# Shaping a minibinder against a Paenibacillus PilZ domain

The surface this binder covers is mostly loop, with hydrophobic side chains set among serines, asparagines, a lysine and a histidine. It belongs to a PilZ domain-containing protein from Paenibacillus, and the binder is a helical miniprotein of 70 residues. All complexes here are computer models, and all binding outcomes are predictions drawn from them.

Target sequence: MNLRKEPFRYLFTEPHPCLLELTEFNGTPVSSKPAEAVLINLSKGGCKIVSGLNLHADTNQVVVKLHLPLTETPILCPATIQWQRAQDSTRFEYGLQFQLPPSEKERILVDLRTLAAERKIVVE

Starting binder: DEDEEELKKALKALESLIEIFEQMGVPPDAIRDIKKKVKIVIDNPESDSETVEKFLSLIKALVEFLADSQ

Predicted complex (target, then binder):
């Protein structure tokens, strides 16, 4: 029996809205209002989202603050964009790596168990 | 030279940042004003150190202006 790789990734069964804020661009602190995105999958250490924004992360270092509404209280999650992939001219996929202390990663795991119990996520 | 290539790289990064804020809904008038200021700096080069200093000051002013325009 093959063991699953760590970390497990969980796919949302329906589109799951989230928000992102730009917080750093090429090492320079910046600030933006929250923008809408869609959470595609999630693990304790990162996620994939889709956004209508071209953040130019293929050629720039981009840091965001992700609002993760996994339960009623969103988790505010600093994250670095690891890669960018255009789906078309108006939709962009982003792989994010969370920059969270262990205690906040534990909050993500607790919320994932709640979402699984509610059948809102499945193992990918 | 190396200084000229660093400036070109920084300009491309600034253009990308302007595009990001434009996508986020910063008013067109604010975007046009910032693009005009950037073009003036590009079109009027001075000594390498003075040009870089102007560009860094422009980046800071742009970031503050665009954040406030959200």
């Amino acid at each position: 029996m093959n063991l699953r790789k760590e970390p497990f990734r969980y796919l949302f069964t329906e589109p799951h809205p989230c928000l992102l804020e730009l917080t750093e661009f090429n090492g320079t602190p910046v600030s933006s209002k929250p923008a809408e995105a869609v959470l595609i999958n999630l693990s304790k250490g990162g996620c994939k989202i889709v956004s209508g924004l071209n953040l130019h992360a293929d050629t720039n270092q981009v840091v965001v603050k992700l609002h993760l509404p996994l339960t009623e209280t969103p988790i505010l999650c600093p994250a670095t964009i690891q890669w960018q992939r255009a789906q078309d001219s108006t939709r962009f996929e982003y792989g994010l790596q969370f920059q969270l202390p262990p205690s906040e990663k534990e909050r993500i795991l607790v919320d994932l168990r709640t979402l699984a119990a509610e059948r809102k996520i499945v193992v990918e | 030279d190396e200084d000229e290539e660093e400036l070109k790289k920084a300009l491309k990064a600034l253009e990308s940042l302007i595009e990001i804020f434009e996508q986020m809904g910063v008013p067109p008038d604010a975007i046009r004003d910032i693009k005009k200021k950037v073009k003036i700096v590009i079109d009027n080069p001075e000594s390498d150190s003075e040009t870089v200093e102007k560009f860094l000051s422009l980046i800071k002013a742009l970031v503050e202006f665009l954040a406030d325009s959200q």

Binder helix 1 lies across target F25 and the stretch from L53 to H56. Helix 3 and the C-terminus meet target V30 to K33. Each mutant is built on the running best, initially the starting binder, and compared with it.

## A13L + Q70I

Binder A13, in helix 1, grazes target F25, N26 and N60. The terminal Q70 rests on target S32 and K33, hydrogen bonding with the latter.

Relative to the running best, A13L + Q70I greatly weakens the predicted association. No reliable binding arrangement emerges. Leucine may crowd a tight spot, and isoleucine has no side-chain hydrogen bonds to offer.

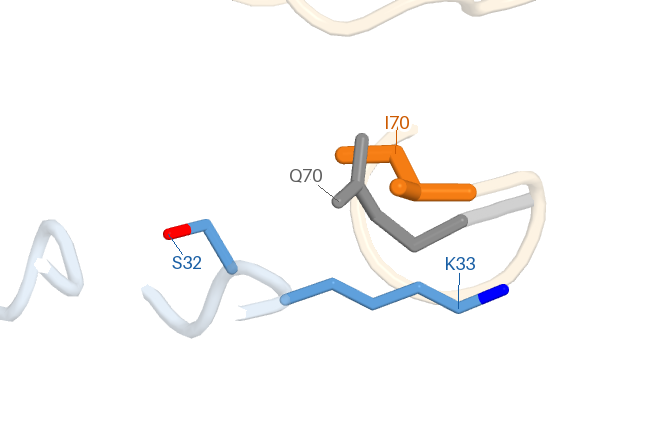
Q70I beside target S32 and K33, with the old side chain gray, the new one orange and target residues blue. The close-ups each come from a single predicted structure, whose polar contacts are dashed; only those that persist from model to model count as bonds in the text.

## L17I + E19T + F21L

Along helix 1, L17 contacts target F25, E19 hydrogen bonds to target H56, and F21 lies against target S32.

This variant is predicted to be strongly affinity-lowering, and its position on the target is uncertain. Isoleucine and threonine branch at the beta carbon, which suits helices poorly, so even conservative-looking substitutions may carry a cost.

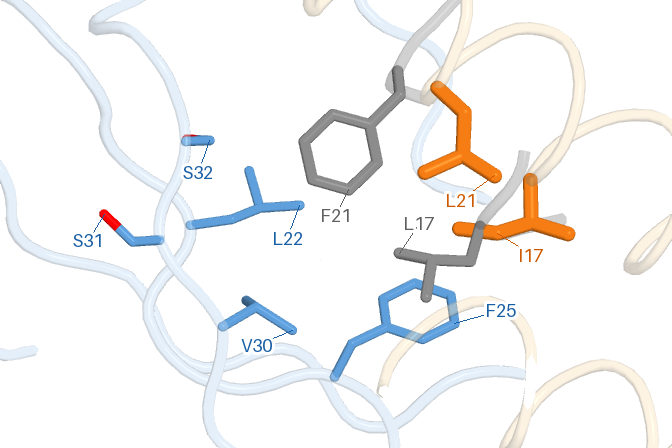
L17I and F21L with target L22, F25 and V30 to S32.

## A13L + Q23M + M24H

Binder A13 sits at the edge of target F25. Q23 touches target L53 and N54, bonding to the N54 backbone, while M24 lies on target S32 and L53.

Carrying these substitutions, the design is predicted to be a far weaker binder, with no dependable docking. Methionine cannot replace the amide's hydrogen bond, and histidine brings polarity to a hydrophobic contact; either could matter, as could the larger residue at 13.

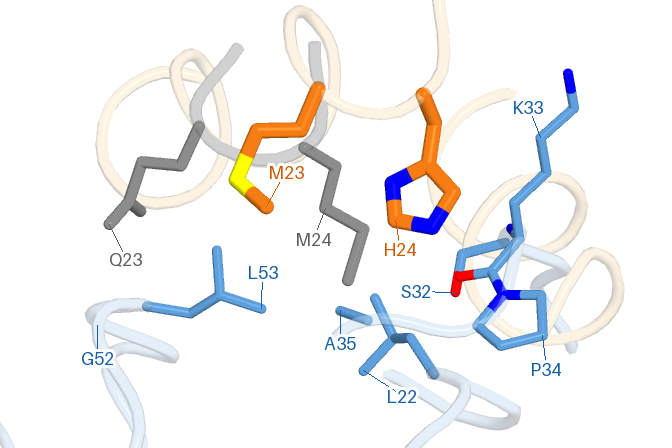
Q23M and M24H, overlaid on the earlier pose, near target S32, K33 and L53.

## I20Y + A67V

Binder I20 nestles among target F25, L55 and H56. A67, in helix 3, touches target S31.

Where I20Y + A67V is made, modeled affinity falls steeply and the placement becomes doubtful. Both side chains grow at existing contacts, so crowding is a plausible cause.

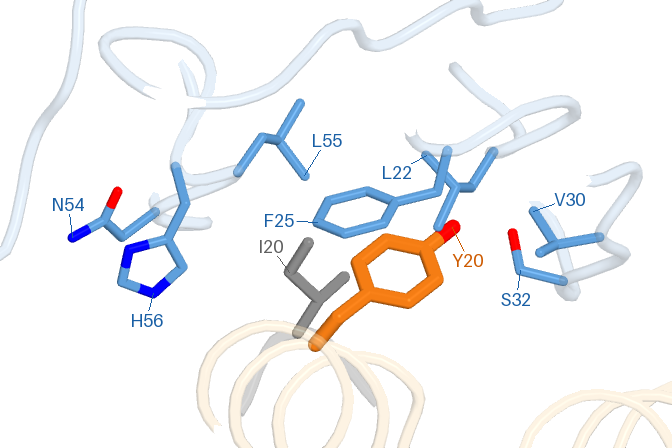
I20Y, overlaid on the earlier pose, near target F25, L55 and H56.

## E19A + M24N + Q70Y

Binder E19 bonds to target H56, M24 covers target S32 and L53, and Q70 holds target K33.

The mutant forms a predicted interaction much weaker than that of the running best, without a well-defined complex. Alanine removes a hydrogen-bonding group, asparagine gives up hydrophobic reach, and tyrosine replaces an amide with a bulky ring. Their separate costs are unknown.

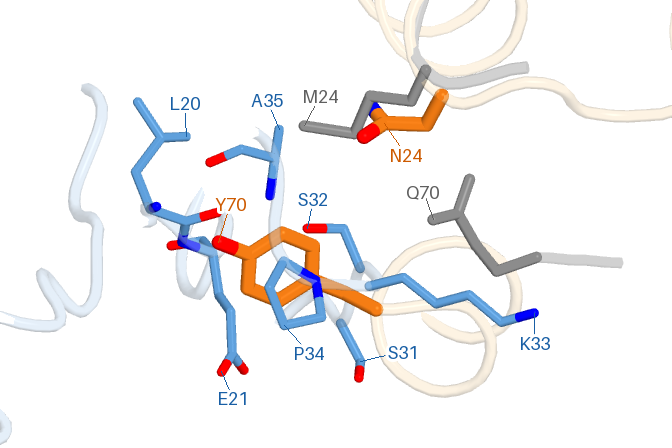
Q70Y and M24N, overlaid on the earlier pose, near target S31 to K33.

## S16Y + L17F + Q23S

Binder S16 leans on target H56, L17 on target F25, and Q23 on target L53 and N54.

Relative to the running best, these substitutions sharply weaken the computed association. The model finds no convincing fit. The added rings may hold helix 1 off the surface, and serine is probably too short to reach the N54 backbone.

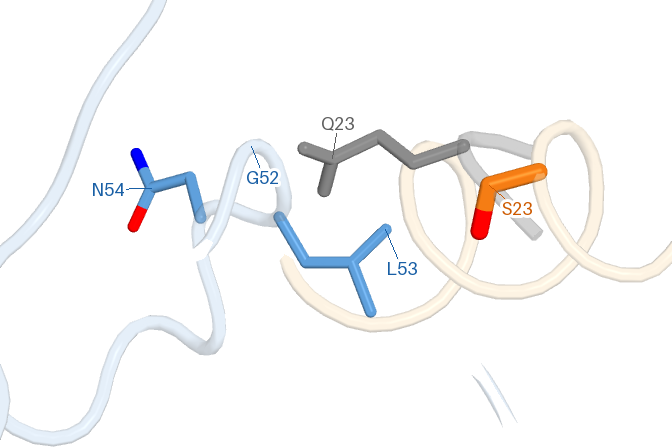
Q23S, overlaid on the earlier pose, beside target G52, L53 and N54.

## F21M + Q23E

Binder F21 meets target S32, and Q23 bonds to the backbone of target N54.

Variant F21M + Q23E is predicted to be severely affinity-lowering, again lacking a trustworthy pose. Glutamate keeps glutamine's shape but adds charge and loses the hydrogen-bond donor. Methionine lacks the ring's flat face. Either difference might be responsible.

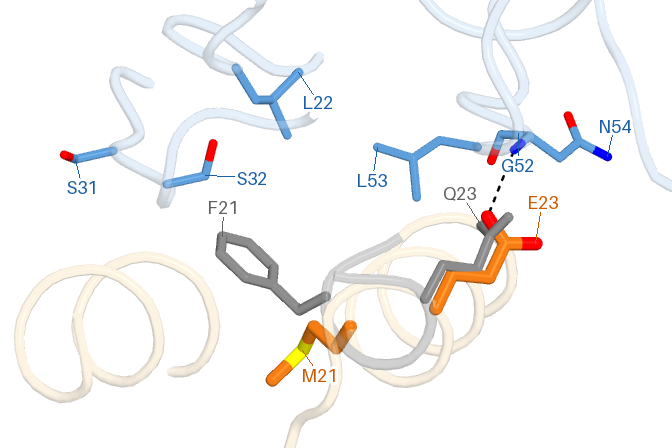
Q23E and F21M near target L22, S32, L53 and N54.

## A13H + I20F

Binder A13 brushes target F25, N26 and N60, while I20 fits against target F25, L55 and H56.

With this pair, the design is expected to bind far more weakly, and the model cannot place it securely. Every enlargement at 13 or 20 so far accompanies a large loss, suggesting limited room around F25, though none is tested alone.

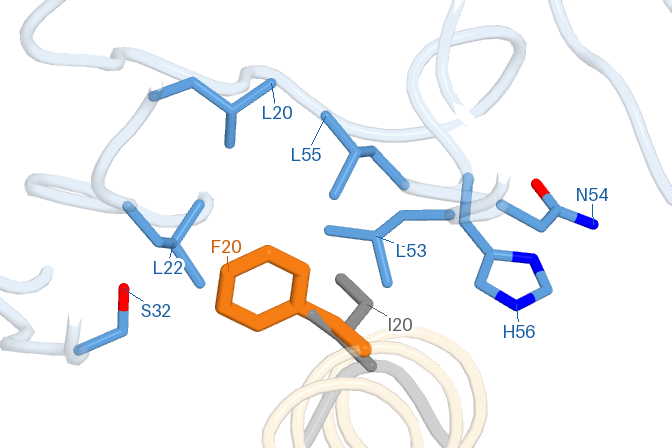
I20F, overlaid on the earlier pose, near target L22, L55 and H56.

## E19R + A67S

Binder E19 is the hydrogen-bond partner of target H56, and A67 rests on target S31.

Where E19R + A67S is made, predicted affinity drops heavily, leaving the binding mode unresolved. Reversing the charge may spoil the pairing with histidine, and serine favors a helix less than alanine does.

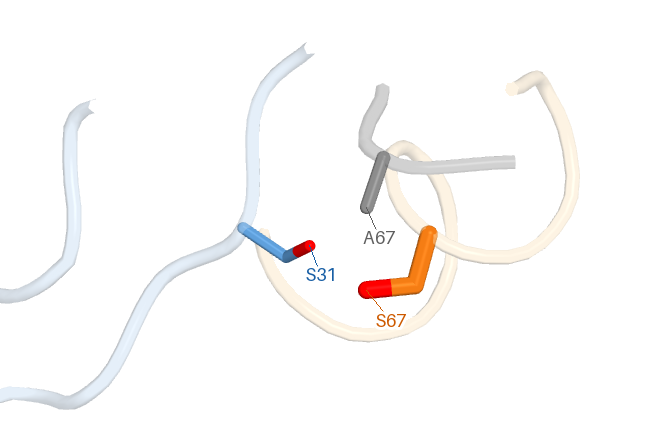
A67S beside target S31.

## S16H + Q23Y + Q70D

Binder S16 touches target H56. Q23 and Q70 bond to the target backbone at N54 and K33, respectively.

The modeled interaction is weaker than that of the running best. H16 keeps the H56 contact and adds a bond to target N60. However, Y23 lies on target G52 and L53 without the N54 bond, and D70 disengages. Binder I20 trades H56 for L53, which M24 leaves. The lost backbone bonds probably outweigh the gains.

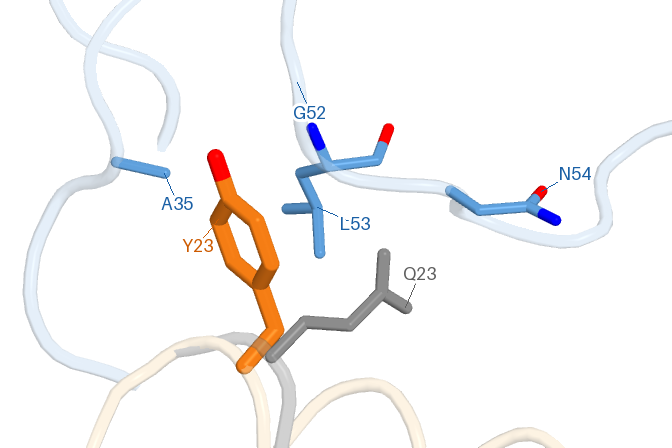
Q23Y with target A35, G52, L53 and N54.

## A13G + V26Y + Q70N

Binder A13 skims target F25, N26 and N60. V26, in the loop after helix 1, has no lasting target contact, and Q70 engages target S32 and K33.

Relative to the running best, A13G + V26Y + Q70N strengthens the predicted association, and all three are carried forward. Y26 lies against target K33 and bonds to its backbone. N70 bonds to both the side chain and backbone of target S31 while touching S32. G13 remains peripheral. Binder F21 gains target L22, and V63 leaves target V30.

The likely benefit is a better hold on the target's S31–K33 loop, with tyrosine taking over K33 and the shorter amide serving S31. No single substitution can claim the credit.

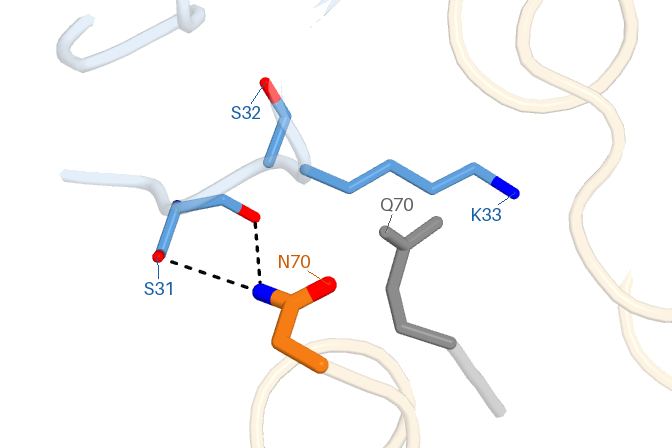
Q70N near target S31 to K33, with the old binder overlaid on the new pose.

## I31L + I34A

Binder I31 and I34 sit in helix 2, and neither holds a contact with the target.

Variant I31L + I34A is predicted to be affinity-lowering. The new residues also stay clear, yet binder F21 and N70 lose target S32, and N70 loses its S31 backbone bond. Altered packing within the binder may shift the residues it presents.

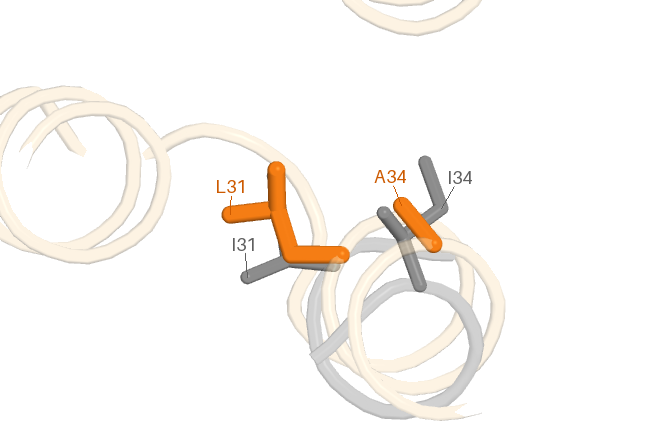
Binder I31L and I34A, with no target residue close enough to draw.

## G25D + Y26L + L66T

Binder G25 grazes target K33, Y26 lies against that lysine and bonds to its backbone, and L66 in helix 3 brushes target S31.

Carrying these substitutions, the design is predicted to be a much weaker binder. D25 stays marginal, L26 and T66 make no stable contact, and N70 releases S31 and S32. New contacts from binder E19 to target H56 and binder K60 to target P29 apparently cannot compensate. Losing the hold on the S31–K33 loop is the likely cause.

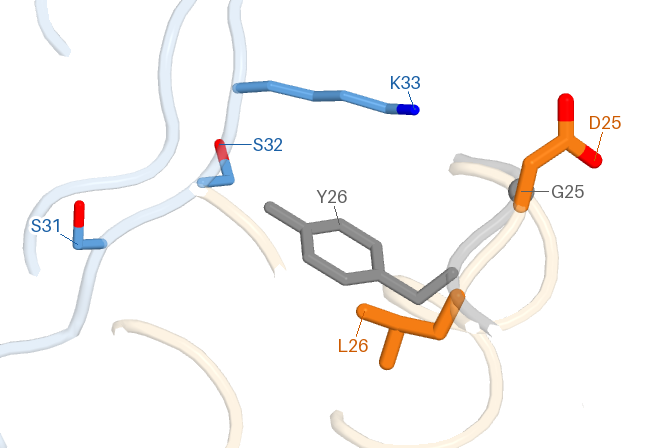
Y26L and G25D near target S31, S32 and K33.

## L17V + M24W + Y26Q

Binder L17 touches target F25. M24 covers target S32 and L53, and its backbone now bonds to target K33, which Y26 also holds.

Where these substitutions are made, computed affinity plunges and no credible pose remains. Valine may fall short of F25, tryptophan may not fit, and glutamine lacks a ring to lay along the lysine.

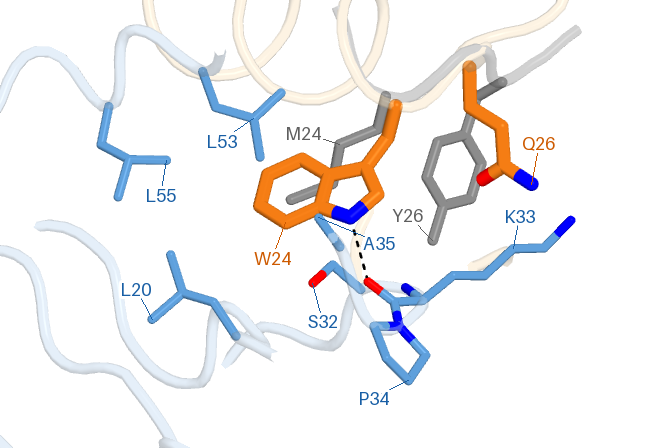
M24W and Y26Q near target S32, K33, L53 and L55.

## S16Q + R32D

Binder S16 rests on target H56, while binder R32, in helix 2, has no regular partner on the target.

The mutant forms a predicted interaction stronger than that of the running best, and both substitutions are kept. Q16 retains H56 and reaches target N60 with a hydrogen bond; D32 makes no contact. Glutamine's length and helix preference plausibly help. H16 made a bond to N60 in a weaker mutant, so that bond guarantees nothing, and the charge reversal at 32 may also contribute.

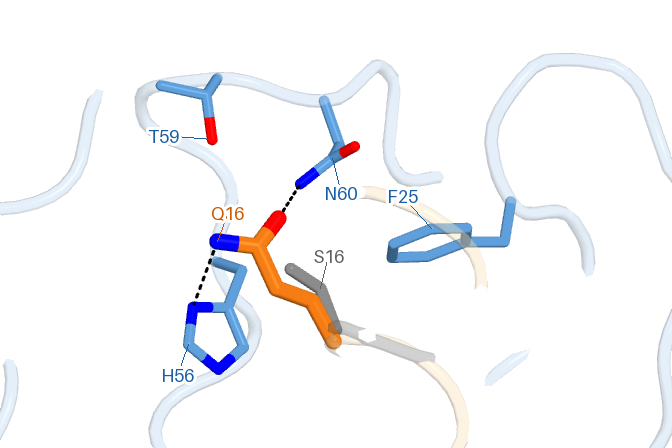
S16Q with target F25, H56, T59 and N60.

## A10V + E53A

Binder A10 in helix 1 and E53 in helix 3 both lie outside the interface.

Relative to the running best, A10V + E53A weakens the modeled association. Neither new residue meets the target. Binder Q16 gains a bond to target T59, while N70 loses its bond to the S31 side chain. The effect is presumably indirect, and the contacts do not settle its cause.

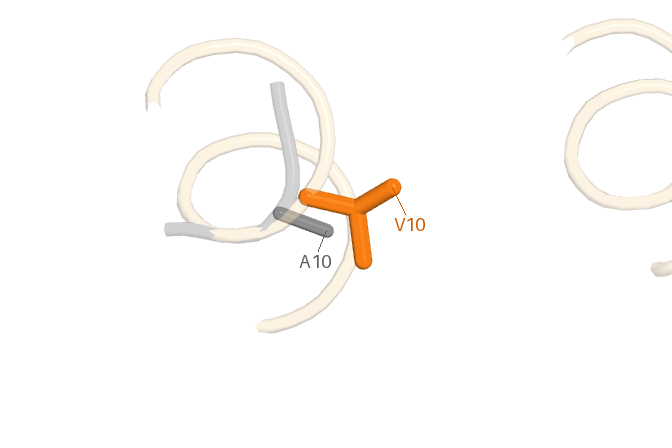
A10V, with no target residue close enough to draw.

## D1S + E2P + S69F

Binder D1 and E2 begin the chain, and S69 ends helix 3. None engages the target.

This variant is predicted to be roughly affinity-preserving, and the running best stands. The replacements make no contacts either, and positions near chain ends often tolerate change.

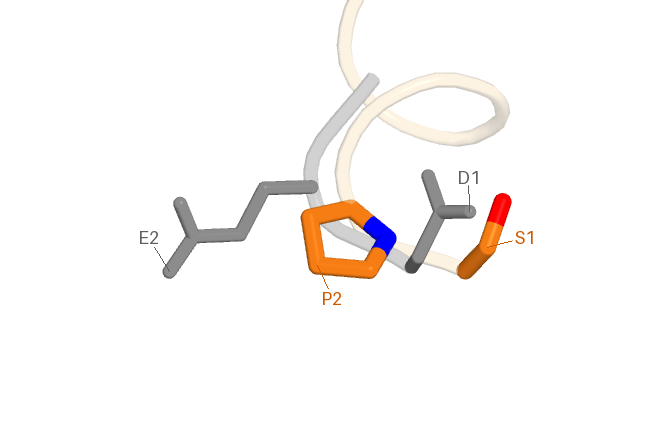
D1S and E2P, with no target residue within drawing range.

## E5R + K12R

Binder E5 and K12 belong to helix 1 but have no persistent target contacts.

Carrying E5R + K12R, the design is expected to bind about as well as the running best and does not replace it. Neither arginine engages the target. Binder Q16 adds a bond to target T59 and I20 touches target L22, without evident benefit.

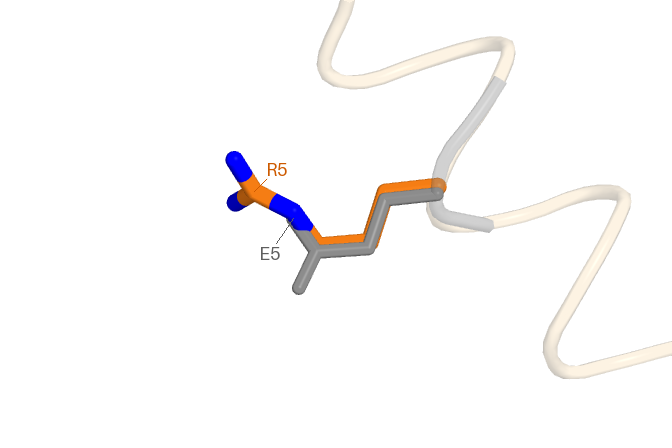
E5R, with no target residue close enough to draw.

## K12R + K35A

Binder K12 in helix 1 and K35 in helix 2 both stay off the target.

Where K12R + K35A is made, predicted affinity is essentially preserved, so the running best is retained. The new residues stay off the target too. The bond from binder Q16 to target T59 reappears, again without a gain, suggesting it adds little.

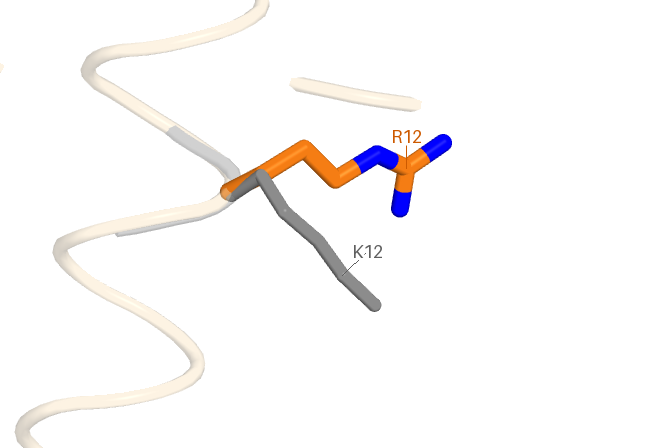
K12R, with no target residue within drawing range.

## The best design and what the target wants

The overall best carries A13G + S16Q + V26Y + R32D + Q70N. It is predicted to bind far better than the starting design, with a confidently modeled interface.

Final binder: DEDEEELKKALKGLEQLIEIFEQMGYPPDAIDDIKKKVKIVIDNPESDSETVEKFLSLIKALVEFLADSN

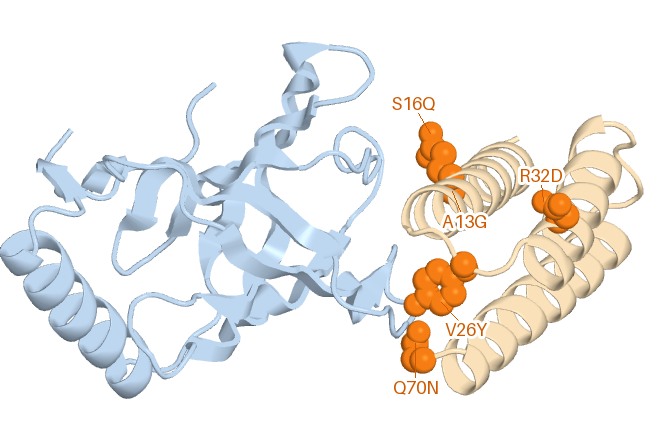
The final complex, with the target pale blue, the binder pale orange and substituted side chains as orange spheres.

The predictions favor a closely fitted hydrophobic center: binder L17 and I20 on target F25, I20 also on L55 and H56, F21 on L22 and S32, and M24 on S32 and L53. Binder I59 adds a contact with target T28.

Around that center, they favor polar groups of the right reach: glutamine at binder 16 for target N60, glutamate at 19 for H56, and glutamine at 23 for the N54 backbone. The target's S31–K33 loop is best served by tyrosine at binder 26 and asparagine at 70.

The models argue against bulk at binder 13, aromatic rings at 20, replacing the residues at 17, 19, 21, 23, 24 or 67, and disturbing the helix 2 isoleucines. These preferences come from combined substitutions, so each is an inference about its individual position.